# Editing an antibody against a Nif11 domain protein

The target was a Nif11 domain-containing protein from Spirochaeta isovalerica, possibly just one domain of it, and the binder was an antibody Fv.

Target sequence: MKNFIDFIIDAAKDSKLSDEFSSHVNESSHQTISSWFKEKGYDVHENECKKIIDNKDSLSSKNLGLYPY

Starting heavy and light chains: VH: EVQLEQSGAELMKPGASVKISCKATGYTFTKSAIEWIKQRPGHSLEWIGEIGPKSGLTYYNEKVKGKVTFTADASSNTAYMQLSSLTSEDSAVYYCARGGSVLDYWGQGTTLTVSS VL: DIELTQSPATLSVTPGDSVSLSCRASQSVDDFLHWYQQKSHESPRLLIKYATTLESGIPSRFSGSGSGTDFTLSINSVETEDFGVYFCQQDFGLPATFGGGTKLDIK

Modelled complex:
Amino acid sequence: MKNFIDFIIDAAKDSKLSDEFSSHVNESSHQTISSWFKEKGYDVHENECKKIIDNKDSLSSKNLGLYPY
Amino acid sequence: EVQLEQSGAELMKPGASVKISCKATGYTFTKSAIEWIKQRPGHSLEWIGEIGPKSGLTYYNEKVKGKVTFTADASSNTAYMQLSSLTSEDSAVYYCARGGSVLDYWGQGTTLTVSS
Amino acid sequence: DIELTQSPATLSVTPGDSVSLSCRASQSVDDFLHWYQQKSHESPRLLIKYATTLESGIPSRFSGSGSGTDFTLSINSVETEDFGVYFCQQDFGLPATFGGGTKLDIK
């Protein structure tokens, strides 16, 4: 199963995956984000999902390159 | 100040459908999930699921699959939960809550009574 | 589903007593365990998040401890406004689940 770094690499190549991530980061609970990662084939620990939620403004910005258009 | 105001109590017949509303004020509605919780007398609180208010992404507890439908209207800052094919087991108080991280703000609850 | 077992079911105390309420998870939830207070005819109110972090606006007589499977909510010198039902909740895994509650009653 792929990890979060693998996810970032894959999302850089797949705008649909990147858009889904942005929606989840902005609008979903961490348990739901964790479940979504698992469904997509990524092993992202719940503590990592909490960090994602705690930092969602930065992760949705163009600084990461995963922002929606 | 964050507030979630729910629609009023409902008295319904078995087999009917009902739609409960949850209007959010005091924060950016599209930046947090709205989560729904059921509380029956004599039972534990039960997480029903959540909706992403802008995207419409929904997640349901498997126990309520086919019973419950979530919708949201970002223009009115309102989330909705529809329950179908009502039975006496659906009689409960239903809460909406602001999610995303922790359930930090709860609506006042909507009492649903299903009786024959 | 992750089960949360709260004990005792009811706890009768006099104002000024100090109490501890237990919540035990059927598997580890790390620190993804939260405590809520529900008074009669009210919605739940968040008290403690992530096992130990006091929510803003909650009196300091409330504290939380534990991790993994065993968690405790402590109330130092109970006040009359503290009577009600206390629920623990985990959101480590889907679906989120709640304990059955501990009712804190006046003796």
């Amino acid at each position: 199963m792929k990890n979060f770094i693998d996810f970032i690499i894959d999302a850089a190549k797949d705008s649909k995956l990147s858009d889904e991530f942005s929606s989840h980061v902005n609008e979903s609970s961490h348990q739901t984000i964790s479940s979504w990662f698992k469904e997509k084939g990524y092993d992202v620990h719940e503590n990592e999902c909490k960090k994602i939620i705690d930092n969602k403004d930065s992760l949705s910005s163009k600084n990461l390159g995963l922002y929606p258009y | 100040e964050v507030q979630l105001e729910q629609s009023g109590a409902e008295l319904m017949k078995p087999g009917a459908s009902v739609k409960i509303s949850c209007k959010a004020t005091g924060y950016t509605f599209t930046k947090s999930a709205i989560e729904w919780i059921k509380q029956r007398p004599g039972h534990s609180l039960e997480w029903i699921g959540e909706i992403g208010p802008k995207s419409g992404l929904t997640y349901y507890n498997e126990k309520v699959k086919g019973k419950v439908t979530f919708t949201a209207d970002a223009s009115s800052n309102t989330a909705y939960m529809q329950l179908s094919s009502l039975t006496s087991e659906d009689s409960a108080v239903y809460y909406c809550a602001r999610g995303g991280s922790v359930l930090d703000y709860w609506g006042q609850g909507t009492t649903l009574t299903v009786s024959s | 589903d992750i089960e949360l077992t709260q004990s005792p079911a009811t706890l009768s105390v006099t104002p000024g007593d100090s109490v501890s309420l237990s919540c035990r998870a059927s598997q580890s939830v790390d620190d993804f365990l939260h405590w809520y207070q529900q008074k009669s005819h009210e919605s739940p109110r968040l008290l403690i998040k992530y096992a130990t972090t006091l929510e803003s606006g909650i009196p300091s007589r409330f504290s939380g401890s534990g991790s993994g499977t065993d968690f405790t909510l402590s109330i130092n010198s109970v006040e009359t406004e503290d009577f009600g039902v206390y629920f623990c909740q985990q959101d480590f895994g889907l679906p989120a689940t709640f304990g059955g509650g501990t009712k804190l009653d006046i003796k």

The site was mostly helical, spanning target S23 to W36 and H45 to D57, with S28, S29 and H45 in loops. Numbering runs sequentially along each chain rather than by an antibody scheme.

Every structure and outcome here was computed, not measured. Each mutant was compared with the parent, the best design up to that point.

## 1. Light D30E and D91T

This mutant was a keeper, predicted to bind better, and became the parent. Light D30 had only grazed the target, while the longer glutamate hydrogen-bonded to target H45. Light T91 kept a hydrogen bond to target H30 but lost the aspartate's other contacts there. Elsewhere, heavy K31 gained a salt bridge to target D57, and light A96 lost its backbone bond to target Q31. The extra reach may have helped, though neither edit was tested alone.

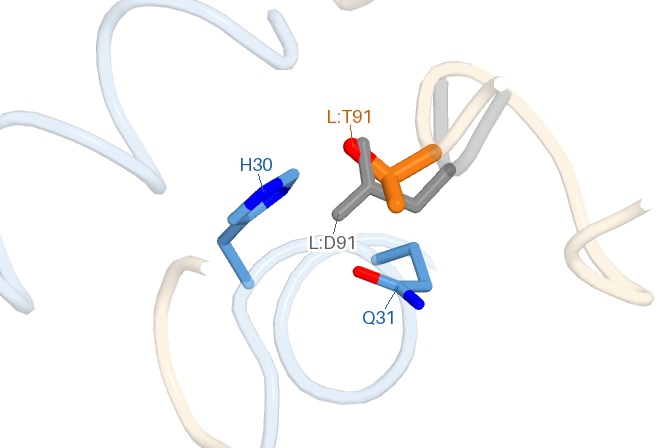
Light D91T beside target H30 and Q31, with the old side chain gray, the new one orange and target residues blue. In every panel, a dashed line is a polar contact in that particular model; some don't hold up in repeat predictions, and the text doesn't count them.

## 2. Heavy G52I and L57M, light T91F

Put simply, these edits made the modelled binder stick far less tightly. No reliable pose emerged. In the parent, heavy G52 had skimmed target E27, heavy L57 had rested on target H24, and light T91 had bonded to target H30. Isoleucine and phenylalanine added bulk, so crowding was one possible cause.

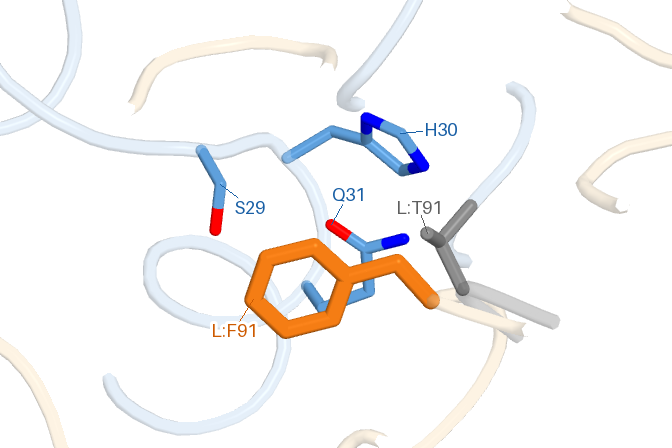
Light T91F with target S29, H30 and Q31.

## 3. Heavy G52R, light D31T and F32N

According to the structural model, this trio sharply decreased binding. The antibody could not be placed confidently. Light D31 had been peripheral, but the light F32 ring had lain against target H30, E46, N47 and K50, a surface asparagine could hardly cover. Arginine at heavy 52 was another suspect.

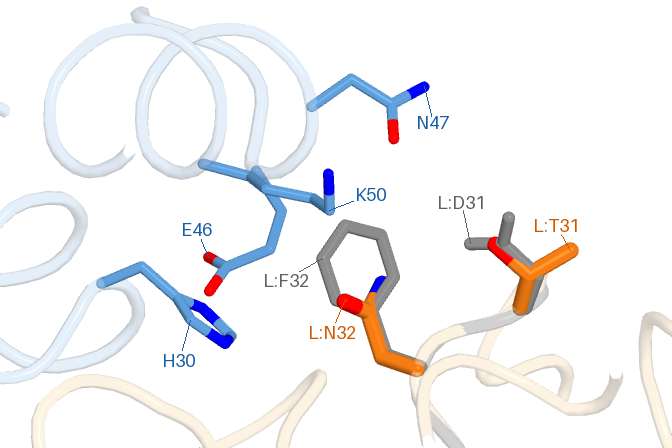
Light F32N and D31T, laid onto the parent's pose, with target H30, E46, N47 and K50.

## 4. Light E30K and F32W

In this mutant, the predicted interaction was greatly weakened. Light K30 lost the glutamate's bond to target H45 and found no lasting partner. Light W32 still touched target H30 and E46 but, despite its larger ring, left N47 and K50. Either loss could have mattered.

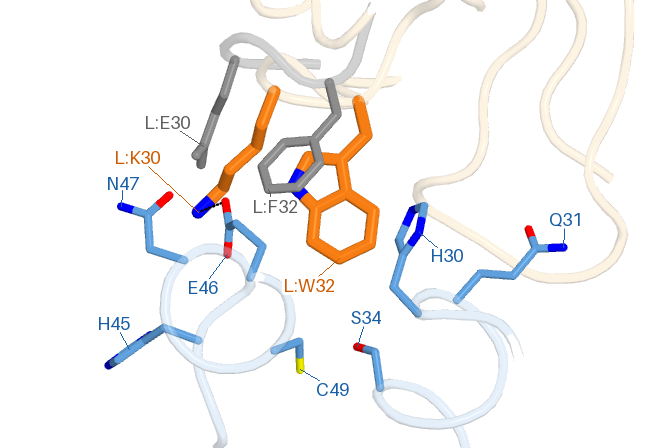
Light F32W and E30K with target H30, Q31, S34, H45, E46, N47 and C49.

## 5. Heavy T30N, G52S and K54R

The computed affinity trailed the parent's by a wide margin. Yet heavy S52 added hydrogen bonds to target E27 and S28, and heavy R54 added a salt bridge to E27. Heavy N30 stayed marginal. Heavy P53 lost its packing on target E27, perhaps reflecting a disturbed loop, but the contacts did not explain so large a fall.

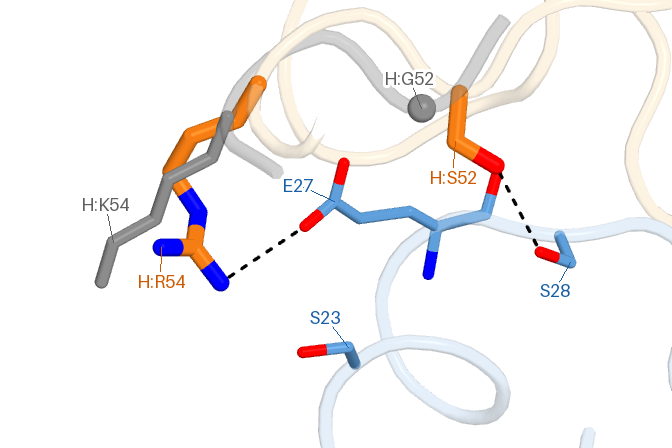
Heavy K54R and G52S with target S23, E27 and S28.

## 6. Heavy Y59F, light L94S

Computationally, this mutant bound much less favorably than the parent. Its pose was uncertain. Phenylalanine lacked the hydroxyl that let heavy Y59 bond to target H24, and serine removed most of the light L94 side chain that had leaned on target Q31. Their shares of the damage could not be separated.

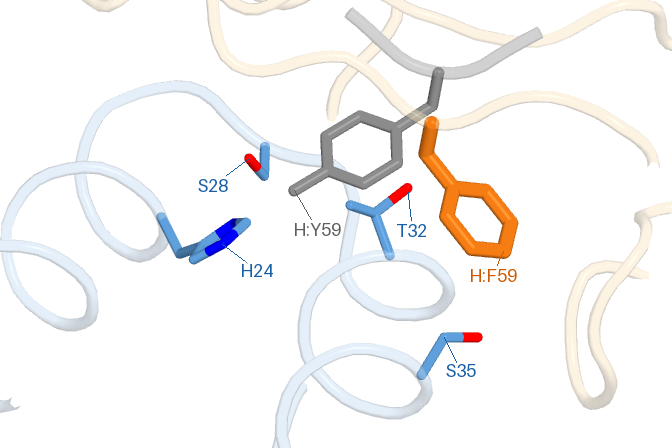
Heavy Y59F with target H24, S28, T32 and S35.

## 7. Heavy E50Q and G52N

This pair was one to drop, with far worse predicted binding. No convincing complex formed. Heavy E50 had hydrogen-bonded to target T32 and to both the backbone and side chain of S29. A neutral amide might have served those donors less well than a carboxylate, but heavy G52 had also been replaced again.

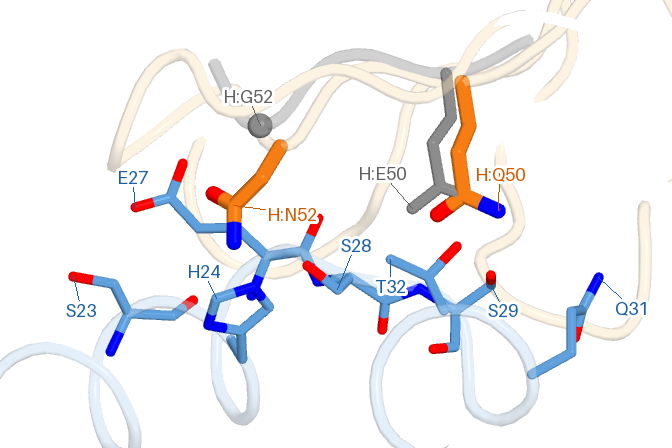
Heavy E50Q and G52N, laid onto the parent's pose, with target S23, H24, E27, S28, S29, Q31 and T32.

## 8. Heavy Y59I

Put simply, the edit loosened the predicted grip. Isoleucine still packed on target T32 but could not bond to H24, and the salt bridge from heavy K31 to target D57 also disappeared. Together with mutant 6, this suggested that the tyrosine hydroxyl was useful.

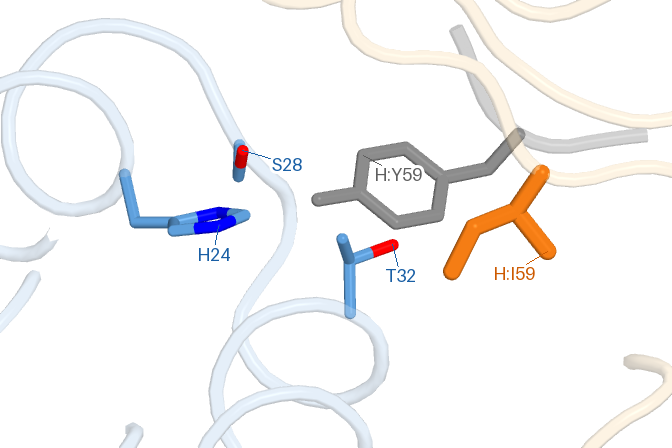
Heavy Y59I with target H24, S28 and T32.

## 9. Heavy L57I

According to the model, this edit left binding about the same. Isoleucine sat against target H24 as leucine had, so the contact seemed insensitive to branching. The parent stayed.

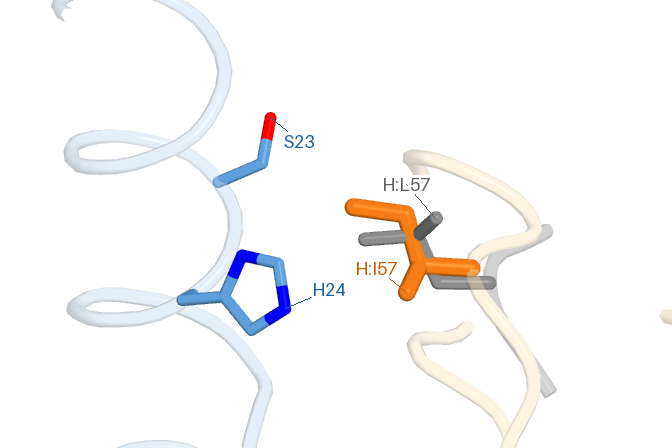
Heavy L57I with target S23 and H24.

## 10. Heavy I51N and S101D, light F32I

Here the modelled interaction was weakened. Light I32 kept only target E46 among the ring's partners. Heavy D101 lost the serine's backbone bond to target H30 and put negative charge near target D54, a likely repulsion. Heavy N51 remained marginal, while heavy A33 lost its backbone bond to target E27. Some new packing nearby apparently could not compensate.

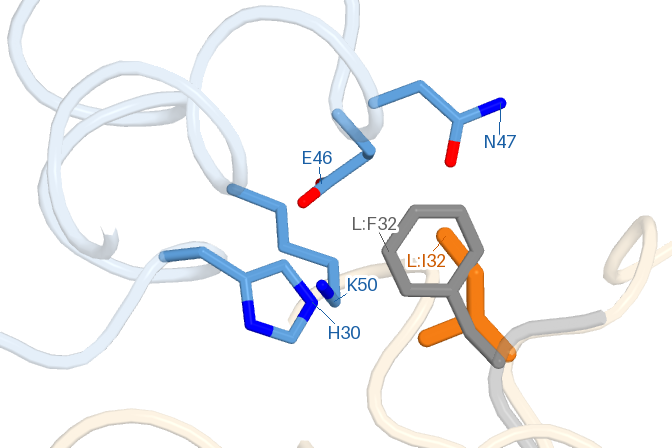
Light F32I with target H30, E46, N47 and K50.

## 11. Heavy G52S

The predicted affinity fell far below the parent's. Serine packed on target E27 and bonded to S28, but heavy S55 lost its side-chain bond to E27. This lone edit showed that even a small side chain here was costly. The loop probably needed glycine's tiny size or backbone freedom, which would fit every earlier replacement.

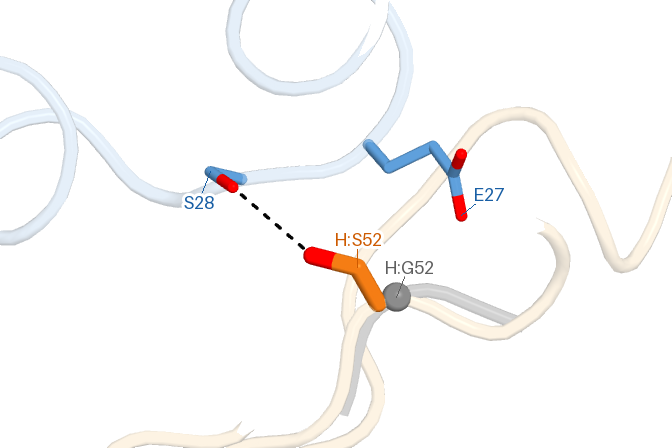
Heavy G52S with target E27 and S28.

## 12. Heavy K31L, light Y50W

Computationally, this mutant bound comparably to the parent and was not kept. Heavy L31 retained the backbone bond to target K56 but gave up the salt bridge to D57. Light W50 kept the packing on target K50 and also reached H30. The changes may have cancelled, or both may have been minor.

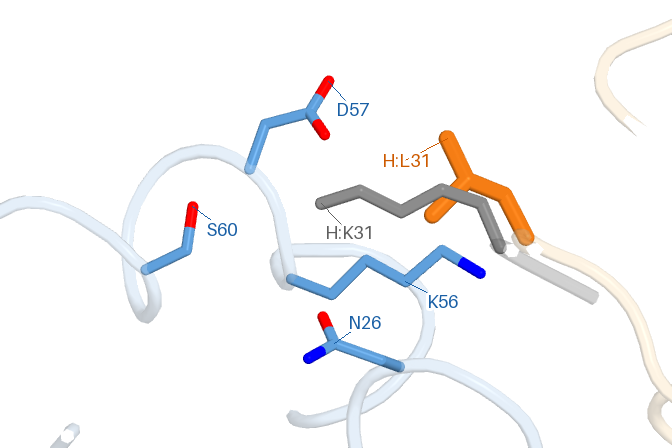
Heavy K31L with target N26, K56, D57 and S60.

## 13. Light A96K

This edit was another to drop, predicted to bind far worse. The model found no dependable pose. Alanine had only brushed target Q31, so little direct contact was at stake. More likely, a long, charged side chain did not fit there.

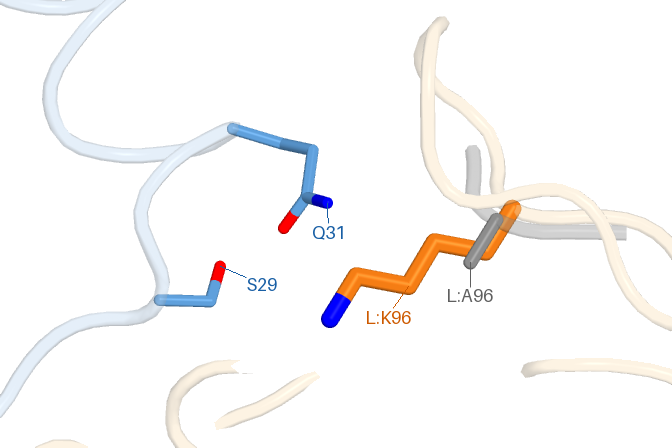
Light A96K with target S29 and Q31.

## 14. Heavy A33K and G52A, light F32D

Put simply, the binder was expected to stick much less tightly. Its placement was again unresolved. Lysine replaced the small heavy A33 beside target E27 and S28, heavy G52 gained a methyl group, and aspartate replaced the light F32 ring next to acidic target E46. Any of these could have been responsible.

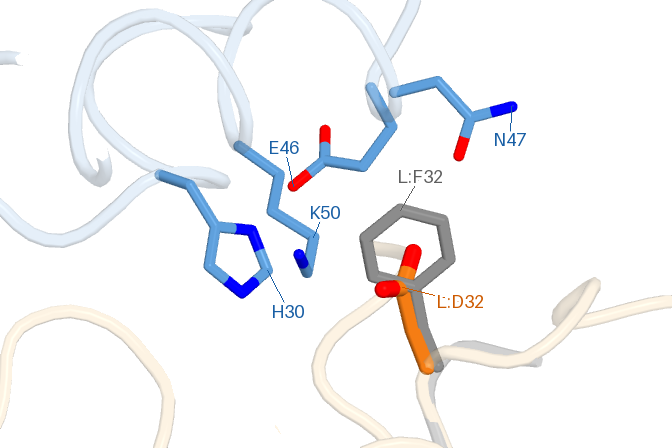
Light F32D, laid onto the parent's pose, with target H30, E46, N47 and K50.

## 15. Heavy G52N and S55F, light F92Y

According to the model, these edits greatly decreased binding. They left no trustworthy pose. Besides the loss of glycine, heavy F55 lacked the hydroxyl that had bonded to target E27. Light F92 had packed on target E46, and the effect of tyrosine there could not be judged.

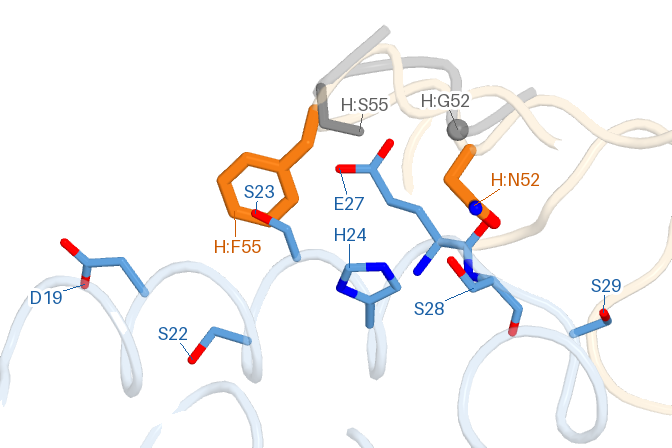
Heavy S55F and G52N, laid onto the parent's pose, with target D19, S22, S23, H24, E27, S28 and S29.

## 16. Heavy A33P

In this mutant, the predicted interaction was strengthened, making it the new parent. Proline gave up alanine's backbone bond to target E27 but packed on both E27 and S28. Heavy L57 also reached target S23, while heavy K31 lost its salt bridge to D57. A snugger fit and a stiffer loop plausibly outweighed the losses.

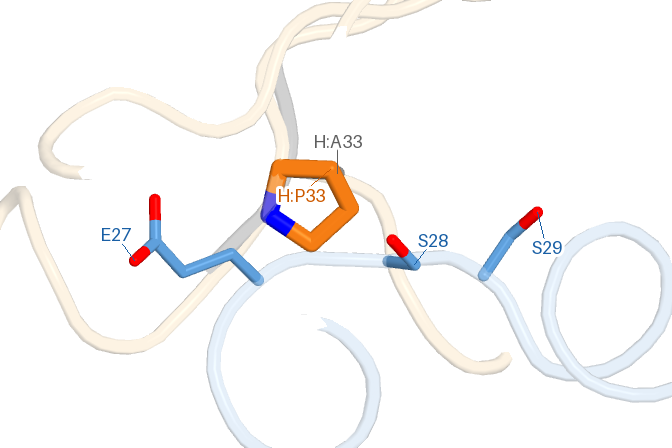
Heavy A33P with target E27, S28 and S29.

## 17. Heavy K31R and L57Q, light A96T

The computed affinity exceeded the parent's, and these edits were kept. Heavy R31 retained bonds to target N26 and K56, added packing on N26 and restored the D57 salt bridge, despite nearing K56's positive charge. Heavy Q57 stayed on target H24 but left S23, and light T96 only grazed target Q31. Light T91 traded its bond to target H30 for packing on Q31, and light L94 reached target S35. Arginine's reach was a plausible contributor, but no edit was isolated.

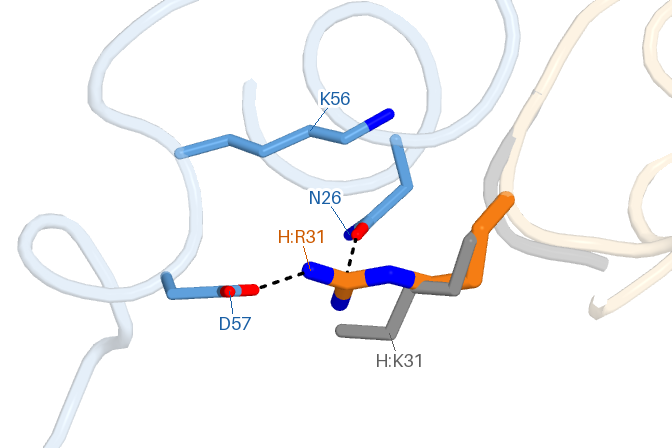
Heavy K31R with target N26, K56 and D57.

## The resulting design

Mutant 17 was the overall best, with a confidently modelled interface and far better predicted binding than the start. It carried heavy K31R, A33P and L57Q, and light D30E, D91T and A96T.

Final sequences: VH: EVQLEQSGAELMKPGASVKISCKATGYTFTRSPIEWIKQRPGHSLEWIGEIGPKSGQTYYNEKVKGKVTFTADASSNTAYMQLSSLTSEDSAVYYCARGGSVLDYWGQGTTLTVSS VL: DIELTQSPATLSVTPGDSVSLSCRASQSVEDFLHWYQQKSHESPRLLIKYATTLESGIPSRFSGSGSGTDFTLSINSVETEDFGVYFCQQTFGLPTTFGGGTKLDIK

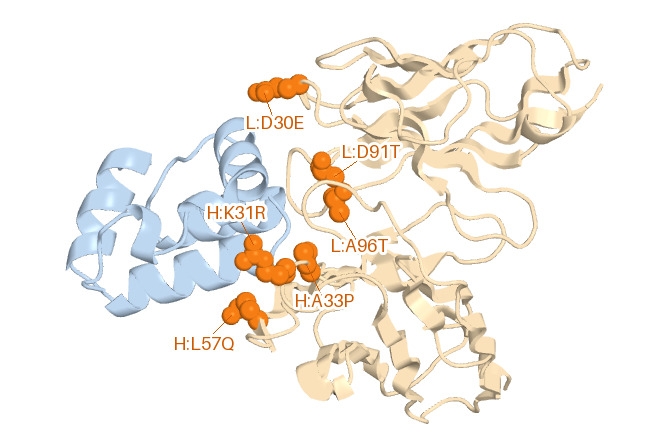
The final complex, with the target pale blue, the binder pale orange and the changed side chains as orange spheres.

## What this target wanted

The predictions favored a close fit around target E27 to T32. Single edits gave the clearest evidence: compact proline at heavy 33, glycine at heavy 52, and tyrosine at heavy 59 to bond with target H24. Heavy 57 was more forgiving.

Grouped edits gave weaker support for keeping heavy E50's carboxylate at target S29 and T32, heavy S55's hydroxyl at E27, and light F32's ring across H30, E46, N47 and K50. The best design also paired light E30 with target H45 and heavy R31 with target D57, and packed light T91 and L94 on target Q31.

The predictions argued against any tested side chain at heavy 52, lysine at light 96 and, more tentatively, negative charge near target D54. Extra hydrogen bonds were no guarantee of improvement, and the fit of the surrounding loop appeared to matter more.